A minibinder against a bacterial UpxY family transcription antiterminator

A tyrosine on a strand of the target, with arginines spread around it, marked the site on this bacterial UpxY family transcription antiterminator. The starting design was a helical minibinder of 66 residues. Every structure and binding effect described here was predicted by computation, and none was measured.

Target sequence: MSVTGKESTVERPVNGSEPKMAWYALYTRPRHEKTVRDQLTEKRIETYLPLRRVLRLWSDRKKWVEEPLFRSYLFVHTHEEARLMALRTPGAIRVVSFQGRPAKVRDEEIENIRWILKEIPDVETGDPVRLGDRVEVIRGPLSGLQGRLIQVHGSHRLVVLIESIRQALHINVGREDIRVIH

Starting binder sequence: MVKKLSKKARRLLQALFIAFEEEEDTDYIDELLEKLYAEGMTDRQIAELLVMAEDAGNMDYFLEAQ

A model of the two together, with the target as the first chain:
């Protein structure tokens, strides 16, 4: 079975040099994330649209749906000028920027999203809390995953930051499943 | 291009640019976008204007370009 996120598998040719590929986040027109992903994939641009799988009440029945994990966001992996790419893509509104320039998304953040969605297809987003102990998961299929430990309503949560879009994934954890790191 | 925009469109674009730069709530950003579409703007027009404001480095770009 495929992972819960939809992604482009089209690879761009490497013409004998070391192109500086980087991940960027695009902000899309509301409810156009899949449309923008499909357009970029058709242009052979590697994309990643993380989707969560949830059971929703649809009119008068329950239905499994795949919805964007980060509403209005998707990721692109390219060596091209990201803003030019976005301008050529209907539905793409803005490249997430920092200090007036497109902000790179760390490869580790992309891989963490893929990993978490594979294990927790209905994972929730939440506030990007940067406080709390740095911890590492030491048990189960997410063993090795790092983040910040917080308490919410008496429960422990691992907060995994996606800094470029100022969002985070929140994962319920037991105290015995983690260890503090530096 | 900014001179040809209605006052309402300029105000909405100003709010949108600030909302992106201050990383405001996605619900608010999407509401601003829907209002801009209701004013007859396209994705490309909005995207181009945001790039222009970003390149100008002026947080009041859409108000001062009148």
């Amino acid at each position: 079975m495929s992972v819960t996120g939809k992604e482009s598998t089209v690879e761009r040719p490497v013409n004998g040099s070391e192109p500086k590929m980087a991940w960027y986040a695009l902000y899309t027109r509301p409810r156009h994330e899949k449309t923008v992903r499909d357009q970029l994939t058709e242009k052979r641009i590697e994309t990643y649209l993380p989707l969560r799988r949830v059971l929703r009440l649809w009119s008068d029945r329950k239905k499994w749906v795949e919805e964007p994990l980060f509403r209005s966001y998707l990721f692109v992996h390219t060596h091209e000028e990201a803003r030019l790419m976005a301008l050529r893509t209907p539905g793409a509104i803005r490249v997430v920027s920092f200090q007036g320039r497109p902000a790179k998304v760390r490869d580790e953040e992309i891989e963490n999203i893929r990993w978490i969605l594979k294990e927790i297809p209905d994972v929730e987003t939440g506030d990007p809390v940067r406080l709390g102990d740095r911890v590492e998961v030491i048990r189960g299929p997410l063993s090795g995953l790092q983040g910040r430990l917080i308490q919410v309503h008496g429960s422990h949560r691992l907060v995994v930051l996606i800094e470029s879009i100022r969002q985070a994934l929140h994962i319920n954890v037991g105290r015995e499943d983690i260890r503090v790191i530096h | 291009m900014v001179k040809k925009l209605s006052k309402k469109a300029r105000r909405l674009l100003q709010a949108l640019f600030i909302a992106f730069e201050e990383e405001e709530d996605t619900d608010y950003i999407d509401e601003l976008l829907e209002k801009l579409y209701a004013e007859g703007m396209t994705d490309r027009q909005i995207a181009e204007l945001l790039v222009m404001a970003e390149d100008a480095g002026n947080m009041d770009y859409f108000l001062e370009a009148q």

The tyrosine, Tyr27, formed a largely nonpolar patch with the target's Pro30 and Ile93, which the binder's first two helices covered. Acidic side chains of the binder met the surrounding arginines, and its third helix reached the target's Leu87. Each design was made by mutating the running best, initially the starting sequence, and was compared with it.

1. With L33A and E34P together, the design was expected to be a far weaker binder. In the binder's second helix, Leu33 had rested against the target's Tyr27, Pro30 and Ile93, while Glu34 had formed a salt bridge with the target's Arg31. The variant could not be placed reliably on the target. Alanine offers little nonpolar surface, and proline removes the charge and tends to break helices, so either mutation could have been responsible.

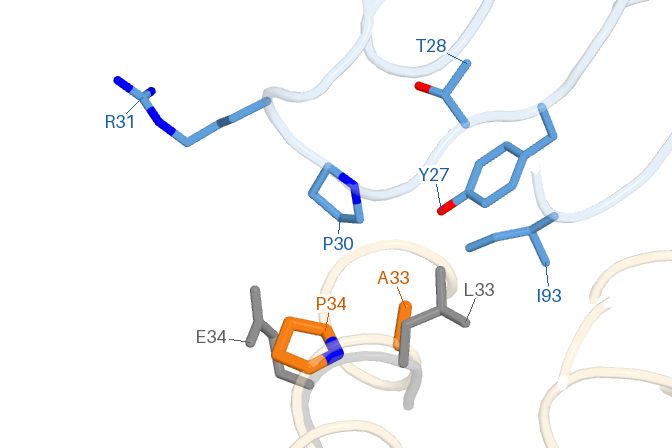
L33A and E34P near the target's Tyr27, Pro30, Arg31 and Ile93, with old side chains in gray, new ones in orange and target residues in blue. Dashes in these pictures mark polar contacts in a single prediction; a bond that most other predictions lack is treated as absent in the text.

2. The pair F20M and L33Q gave what was expected to be a much weaker binder. Phe20, in the binder's first helix, had lain against the target's Tyr27, Ile93 and Arg94, sharing the central patch with Leu33. Again no dependable binding arrangement emerged. Exchanging a rigid ring for a flexible chain and a leucine for a polar amide probably spoiled the cover over that patch, although the two effects could not be separated.

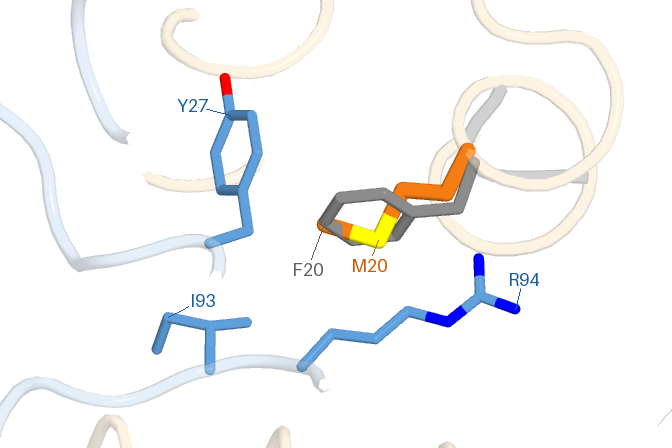
F20M beside the target's Tyr27, Ile93 and Arg94, with the variant laid onto the earlier design's pose.

3. A weaker binder was expected from D27G. Asp27, early in the binder's second helix, had made a salt bridge with the target's Arg71. Glycine only grazed that arginine, and the binder's neighbouring Thr26 lost its hold on it too. Removing a negative charge beside Arg71 was a likely cause, and glycine's poor fit to helices may have added to it.

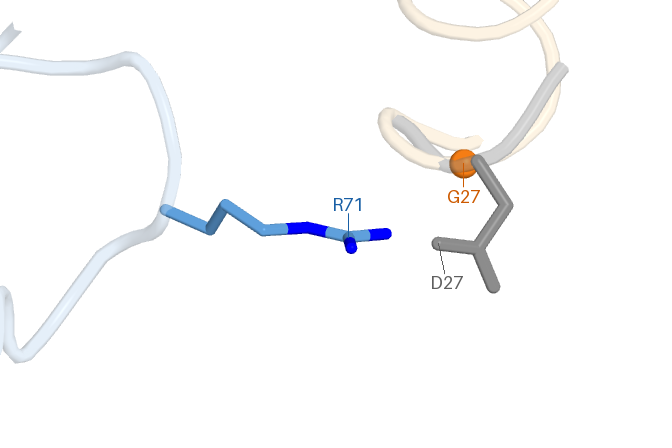
D27G beside the target's Arg71.

4. The E34K design was expected to be a weaker binder. The salt bridge from the binder's Glu34 to the target's Arg31 disappeared, and the lysine found no lasting partner. The binder's Leu33 also came away from the target's Pro30. A positive charge facing an arginine presumably replaced attraction with repulsion and loosened the adjacent nonpolar contact.

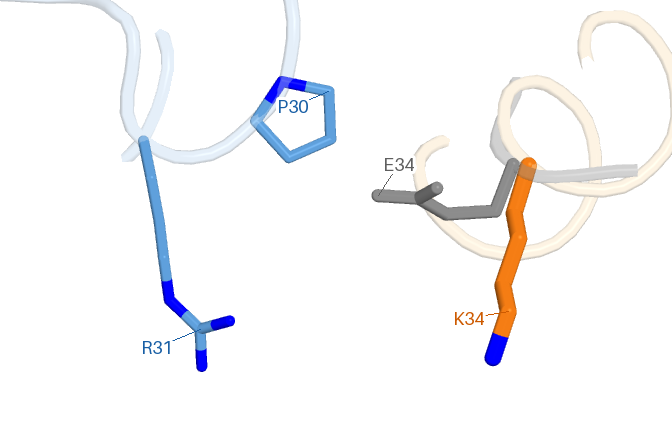
E34K near the target's Pro30 and Arg31.

5. D27K was likewise expected to make a weaker binder. Where the aspartate had paired with the target's Arg71, lysine hardly reached it. The binder's Thr26 shifted from Arg71 to the target's Tyr73, and its Asp43 lay less closely against the target's Arg29. Since lysine suits helices well, the simplest explanation shared with the glycine variant was the missing negative charge.

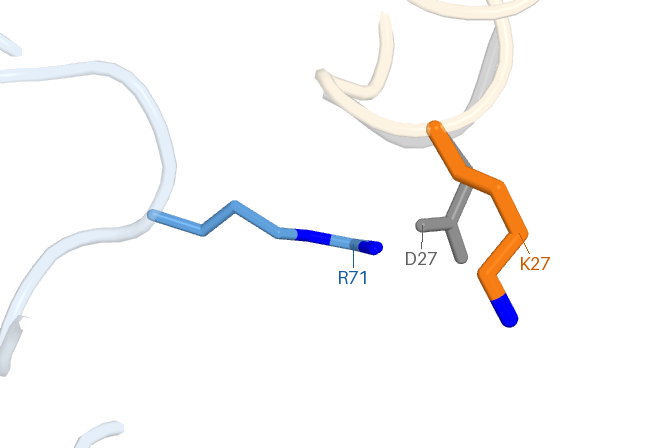
D27K beside the target's Arg71.

6. After Y37H, the design was expected to be a far weaker binder. Tyr37, late in the binder's second helix, had leaned on the target's Arg29, which the smaller histidine scarcely met. Losses ran back along the helix: Thr26 gave up its backbone hydrogen bond to the target's Tyr27, Asp30 its hydrogen bond to the target's Ser72, and Leu33 its contact with Tyr27. Aromatic rings pair well with arginine, and this tyrosine may have helped seat the whole helix.

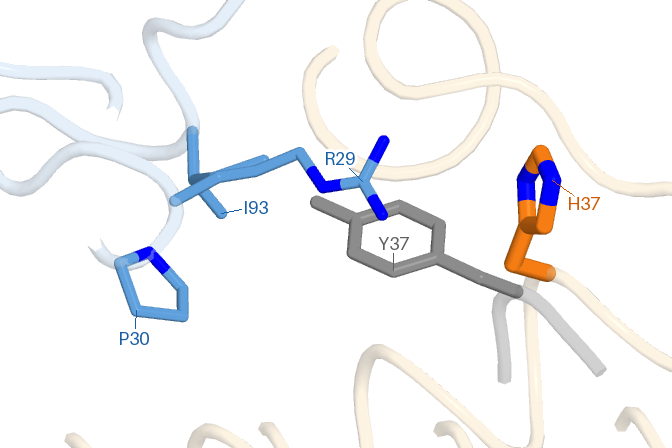
Y37H near the target's Arg29, Pro30 and Ile93.

7. Combining F20K with Y37F produced a design expected to be a weaker binder. It also sat differently on the target. The binder's Lys20 left the patch that phenylalanine had covered and hydrogen-bonded to the backbone of the target's Ala86, Leu87, Thr89 and Ala92, while its Phe37 met the target's Leu84 instead of Arg29. A charged side chain is ill suited to a nonpolar patch, but with two mutations and a new pose, the cost of losing the tyrosine hydroxyl remained unknown.

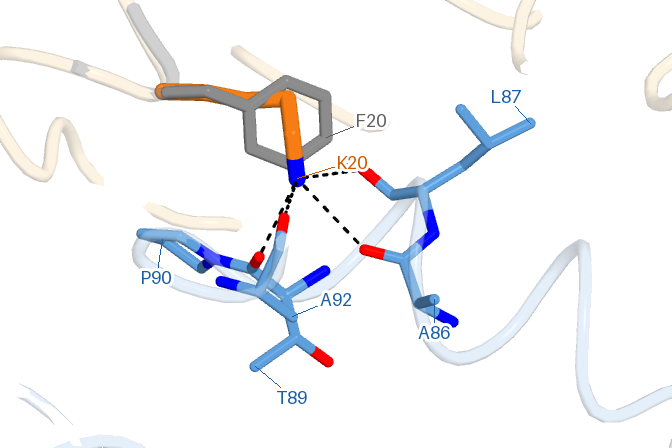
F20K near the target's Ala86, Leu87, Thr89 and Ala92, with the old binder laid onto the new pose.

8. E22R and D30N together yielded what was expected to be a far stronger binder, which became the running best. Position 22, in the binder's first helix, had no persistent target contact before or after. In the second helix, Asn30 kept the aspartate's hydrogen bonds to the target's Tyr27 and Ser72 and its contact with the target's Pro30. It lost the salt bridge to the target's Arg71 but settled against Tyr27. A neutral amide may be easier than a carboxylate to bury there, and Arg22 may have acted through the binder's own fold or charge. Neither mutation was tested alone, so the gain belonged to the pair.

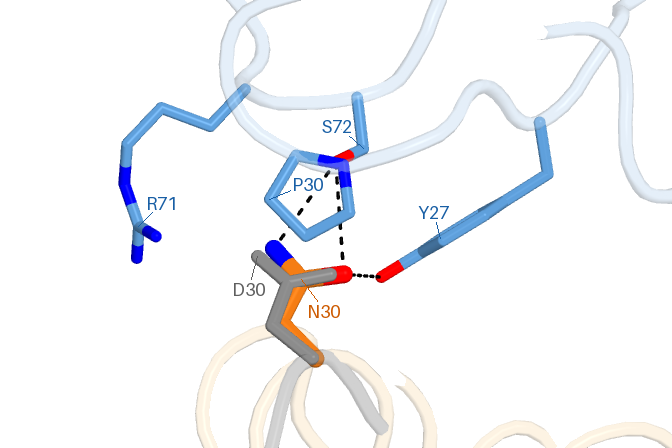
D30N among the target's Tyr27, Pro30, Arg71 and Ser72.

9. Adding E23Y gave a design expected to be a stronger binder, and it was carried forward as the running best. Glu23, in the loop between the binder's first two helices, had lain along the target's Arg166 and formed a salt bridge with it. Tyrosine stayed against Arg166, reached the target's Val96 and Ile165, and hydrogen-bonded to the backbone of its Ser97. A neutral side chain able to donate a hydrogen bond may have suited this spot better than an acid.

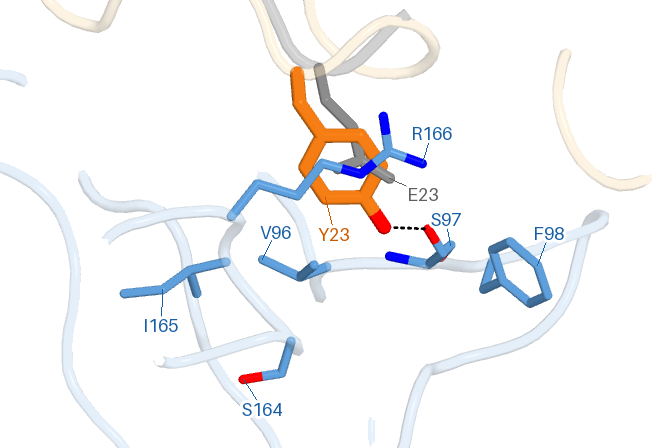
E23Y near the target's Val96, Ser97, Ile165 and Arg166.

10. With Y23Q, the design was expected to be about as strong a binder as the running best, which stayed in place. Glutamine gave up the tyrosine's contacts with the target's Val96, Ser97 and Ile165, but remained against Arg166 and hydrogen-bonded to the backbone of the target's Ser164. The binder's Arg22 also gained a backbone hydrogen bond to Arg166. The ring therefore seemed dispensable, since another neutral hydrogen-bond donor served comparably.

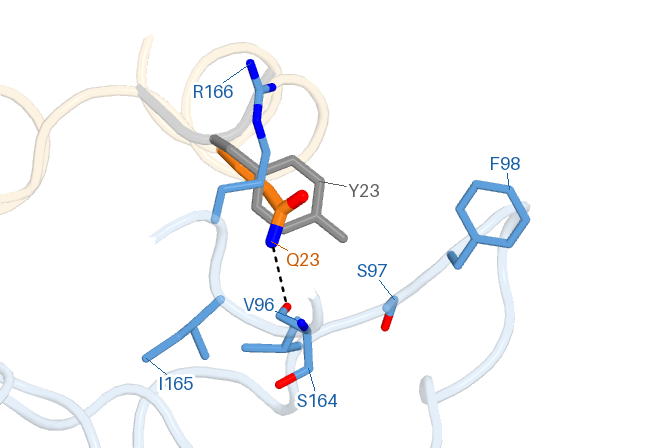
Y23Q near the target's Val96, Ser97, Ser164, Ile165 and Arg166.

11. A far weaker binder was expected when L33Y was paired with E54R. The binder's Leu33 had fitted against the central patch. Its Glu54, in the third helix, had made salt bridges with the target's Arg83 and Arg94, hydrogen-bonded to Ser97 and touched Gly100. No convincing complex was found for the variant. Tyrosine may have crowded the patch, arginine may have been repelled by the target's arginines, or both.

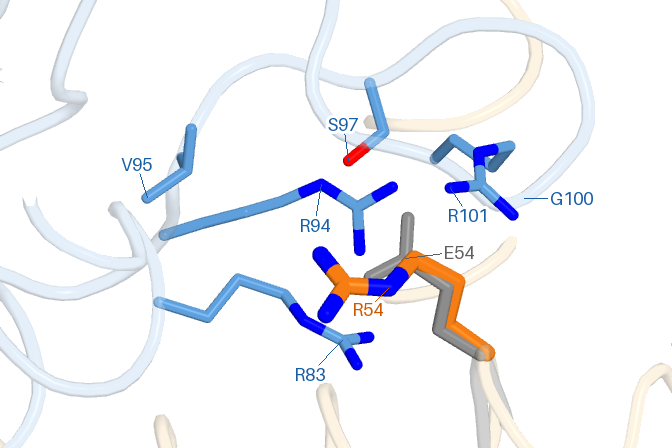
E54R near the target's Arg83, Arg94, Ser97 and Gly100, with the variant laid onto the earlier design's pose.

12. The design carrying E34A and D43G was expected to be a much weaker binder. Alanine could not keep the salt bridge to the target's Arg31. Asp43, in the binder's third helix, had paired with the target's Arg29, hydrogen-bonded to the backbone of Gly91 and lain against Ile93, whereas glycine merely brushed Ile93. The binder's Leu33 also lost the target's Tyr27 and Pro30. Together, these acids probably helped hold the leucine on the central patch.

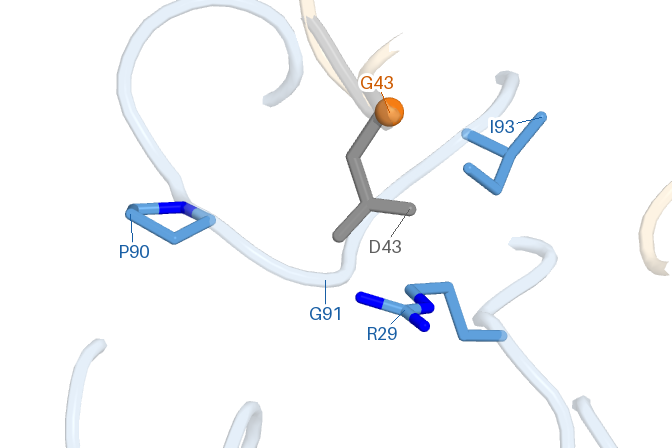
D43G near the target's Arg29, Gly91 and Ile93.

13. Y23Q combined with E48A was expected to be neither a stronger nor a weaker binder, and was not kept. The binder's Gln23 repeated its earlier contacts with the target's Ser164 and Arg166. In the third helix, Glu48 had rested on the target's Leu87, which alanine all but missed. The binder's Arg44 gained a hydrogen bond to the Leu87 backbone, while its Asp43 sat less snugly against the target's Arg29 and Gly91. As Y23Q alone had made little difference, Glu48 appeared to contribute little that could not be replaced.

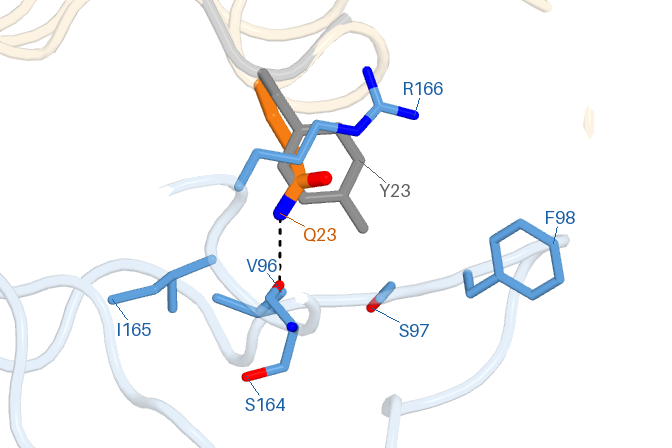
Y23Q near the target's Ser164, Ile165 and Arg166.

14. The D27E design was expected to be a binder of much the same strength, so Asp27 was retained. The longer glutamate made only marginal contact with the target's Arg71 in place of the salt bridge. Glycine and lysine had also lost that bridge and had fared worse, albeit in the starting sequence. The comparison suggested that a negative charge near Arg71 mattered more than a precise pairing.

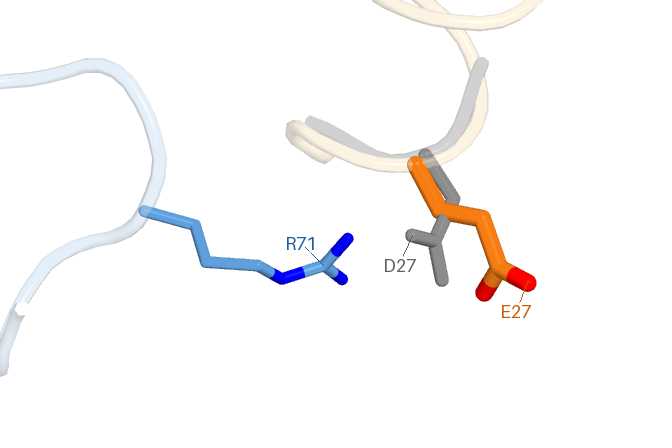
D27E beside the target's Arg71.

15. R44Q left the expected binding strength essentially unchanged and was not carried forward. Arg44, in the binder's third helix, had only skimmed the target's Leu87, whereas glutamine hydrogen-bonded to its backbone. The new bond brought no evident benefit, perhaps because a polar group at the edge of an interface is served about as well by water.

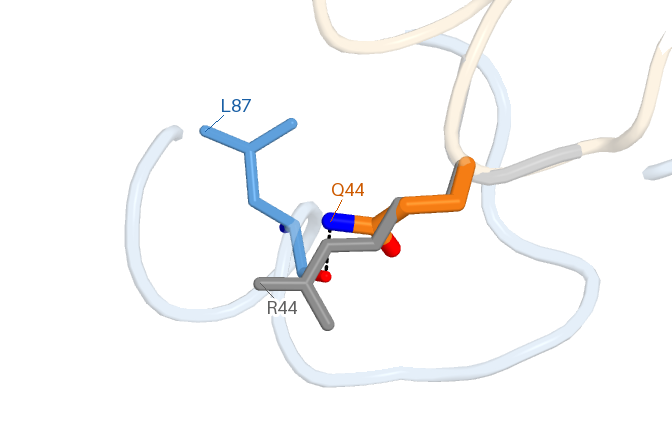
R44Q beside the target's Leu87.

16. With E54D, an equally strong binder was expected, near enough, and the running best stood. The shorter aspartate kept the salt bridge to the target's Arg94 and the contact with Gly100, but lost its links to Arg83 and Ser97. The binder's Asp55 was already paired with Arg83, which may explain why the shorter reach was tolerated.

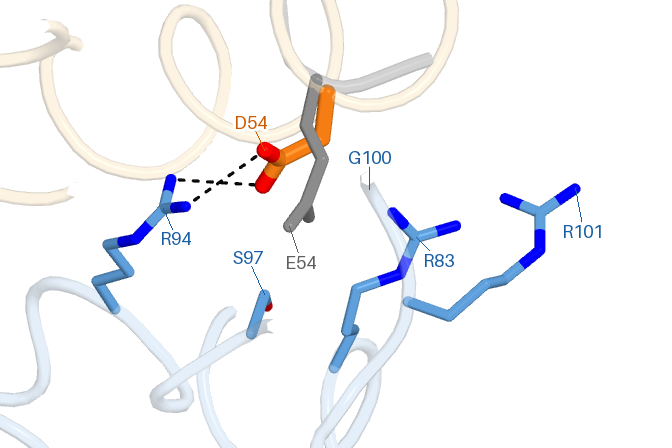
E54D near the target's Arg83, Arg94, Ser97 and Gly100.

17. The R22K design was expected to be a comparable binder, and Arg22 stayed. Neither side chain held a lasting contact with the target. The binder's Leu33 lost touch with the target's Ile93, with no evident penalty and no obvious link to the mutation. Because both residues are positively charged, the exchange did not reveal whether that charge had contributed to the earlier gain.

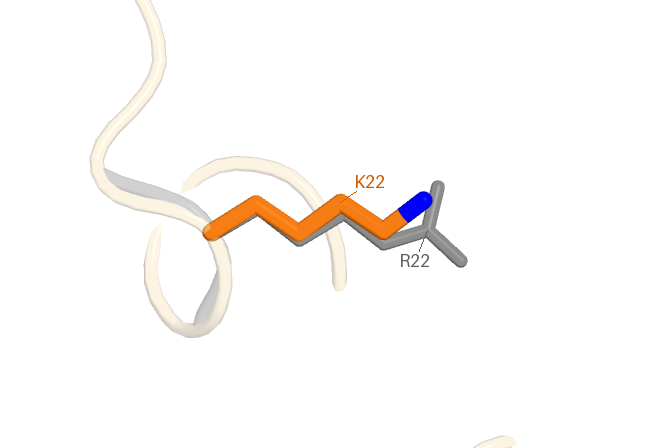
R22K on the binder, with no target residue close enough to be drawn.

The best design overall was that of paragraph 9, carrying E22R, D30N and E23Y. It was expected to be a far stronger binder than the starting design, and its interface was predicted with confidence.

Final binder sequence: MVKKLSKKARRLLQALFIAFERYEDTDYINELLEKLYAEGMTDRQIAELLVMAEDAGNMDYFLEAQ

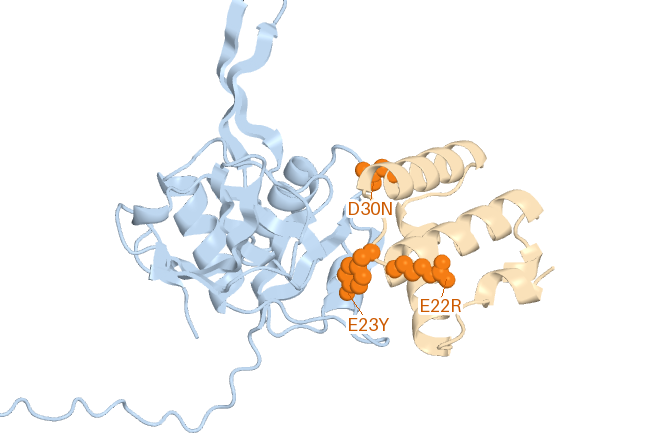
The whole final complex, with the target in pale blue, the binder in pale orange and the side chains that differ from the start as orange spheres.

The predictions favored a binder that covered the target's Tyr27, Pro30 and Ile93 with nonpolar side chains, chiefly Phe20 and Leu33, and set Tyr37 against the target's Arg29. Histidine at position 37 was costly by itself. Every design altered at binder position 20 or 33 also fared worse, though each carried a second mutation.

Around that core, the predictions favored acids at binder position 27, facing the target's Arg71, and position 34, facing Arg31. They also supported, less directly, acids at position 43, facing Arg29, and position 54, facing Arg94. Aspartate and glutamate both served at 27 and 54. Yet not every salt bridge was worth keeping: neutral hydrogen-bond donors were favored at binder position 23, as tyrosine or glutamine, and at position 30, as asparagine, the latter tested only with a basic residue at 22. Binder positions 44 and 48 tolerated the changes tried. The predictions argued against reversing or removing the acids at 27 and 34, against stripping cover from the central patch, and, more tentatively, against glycine or proline in the contacting helices.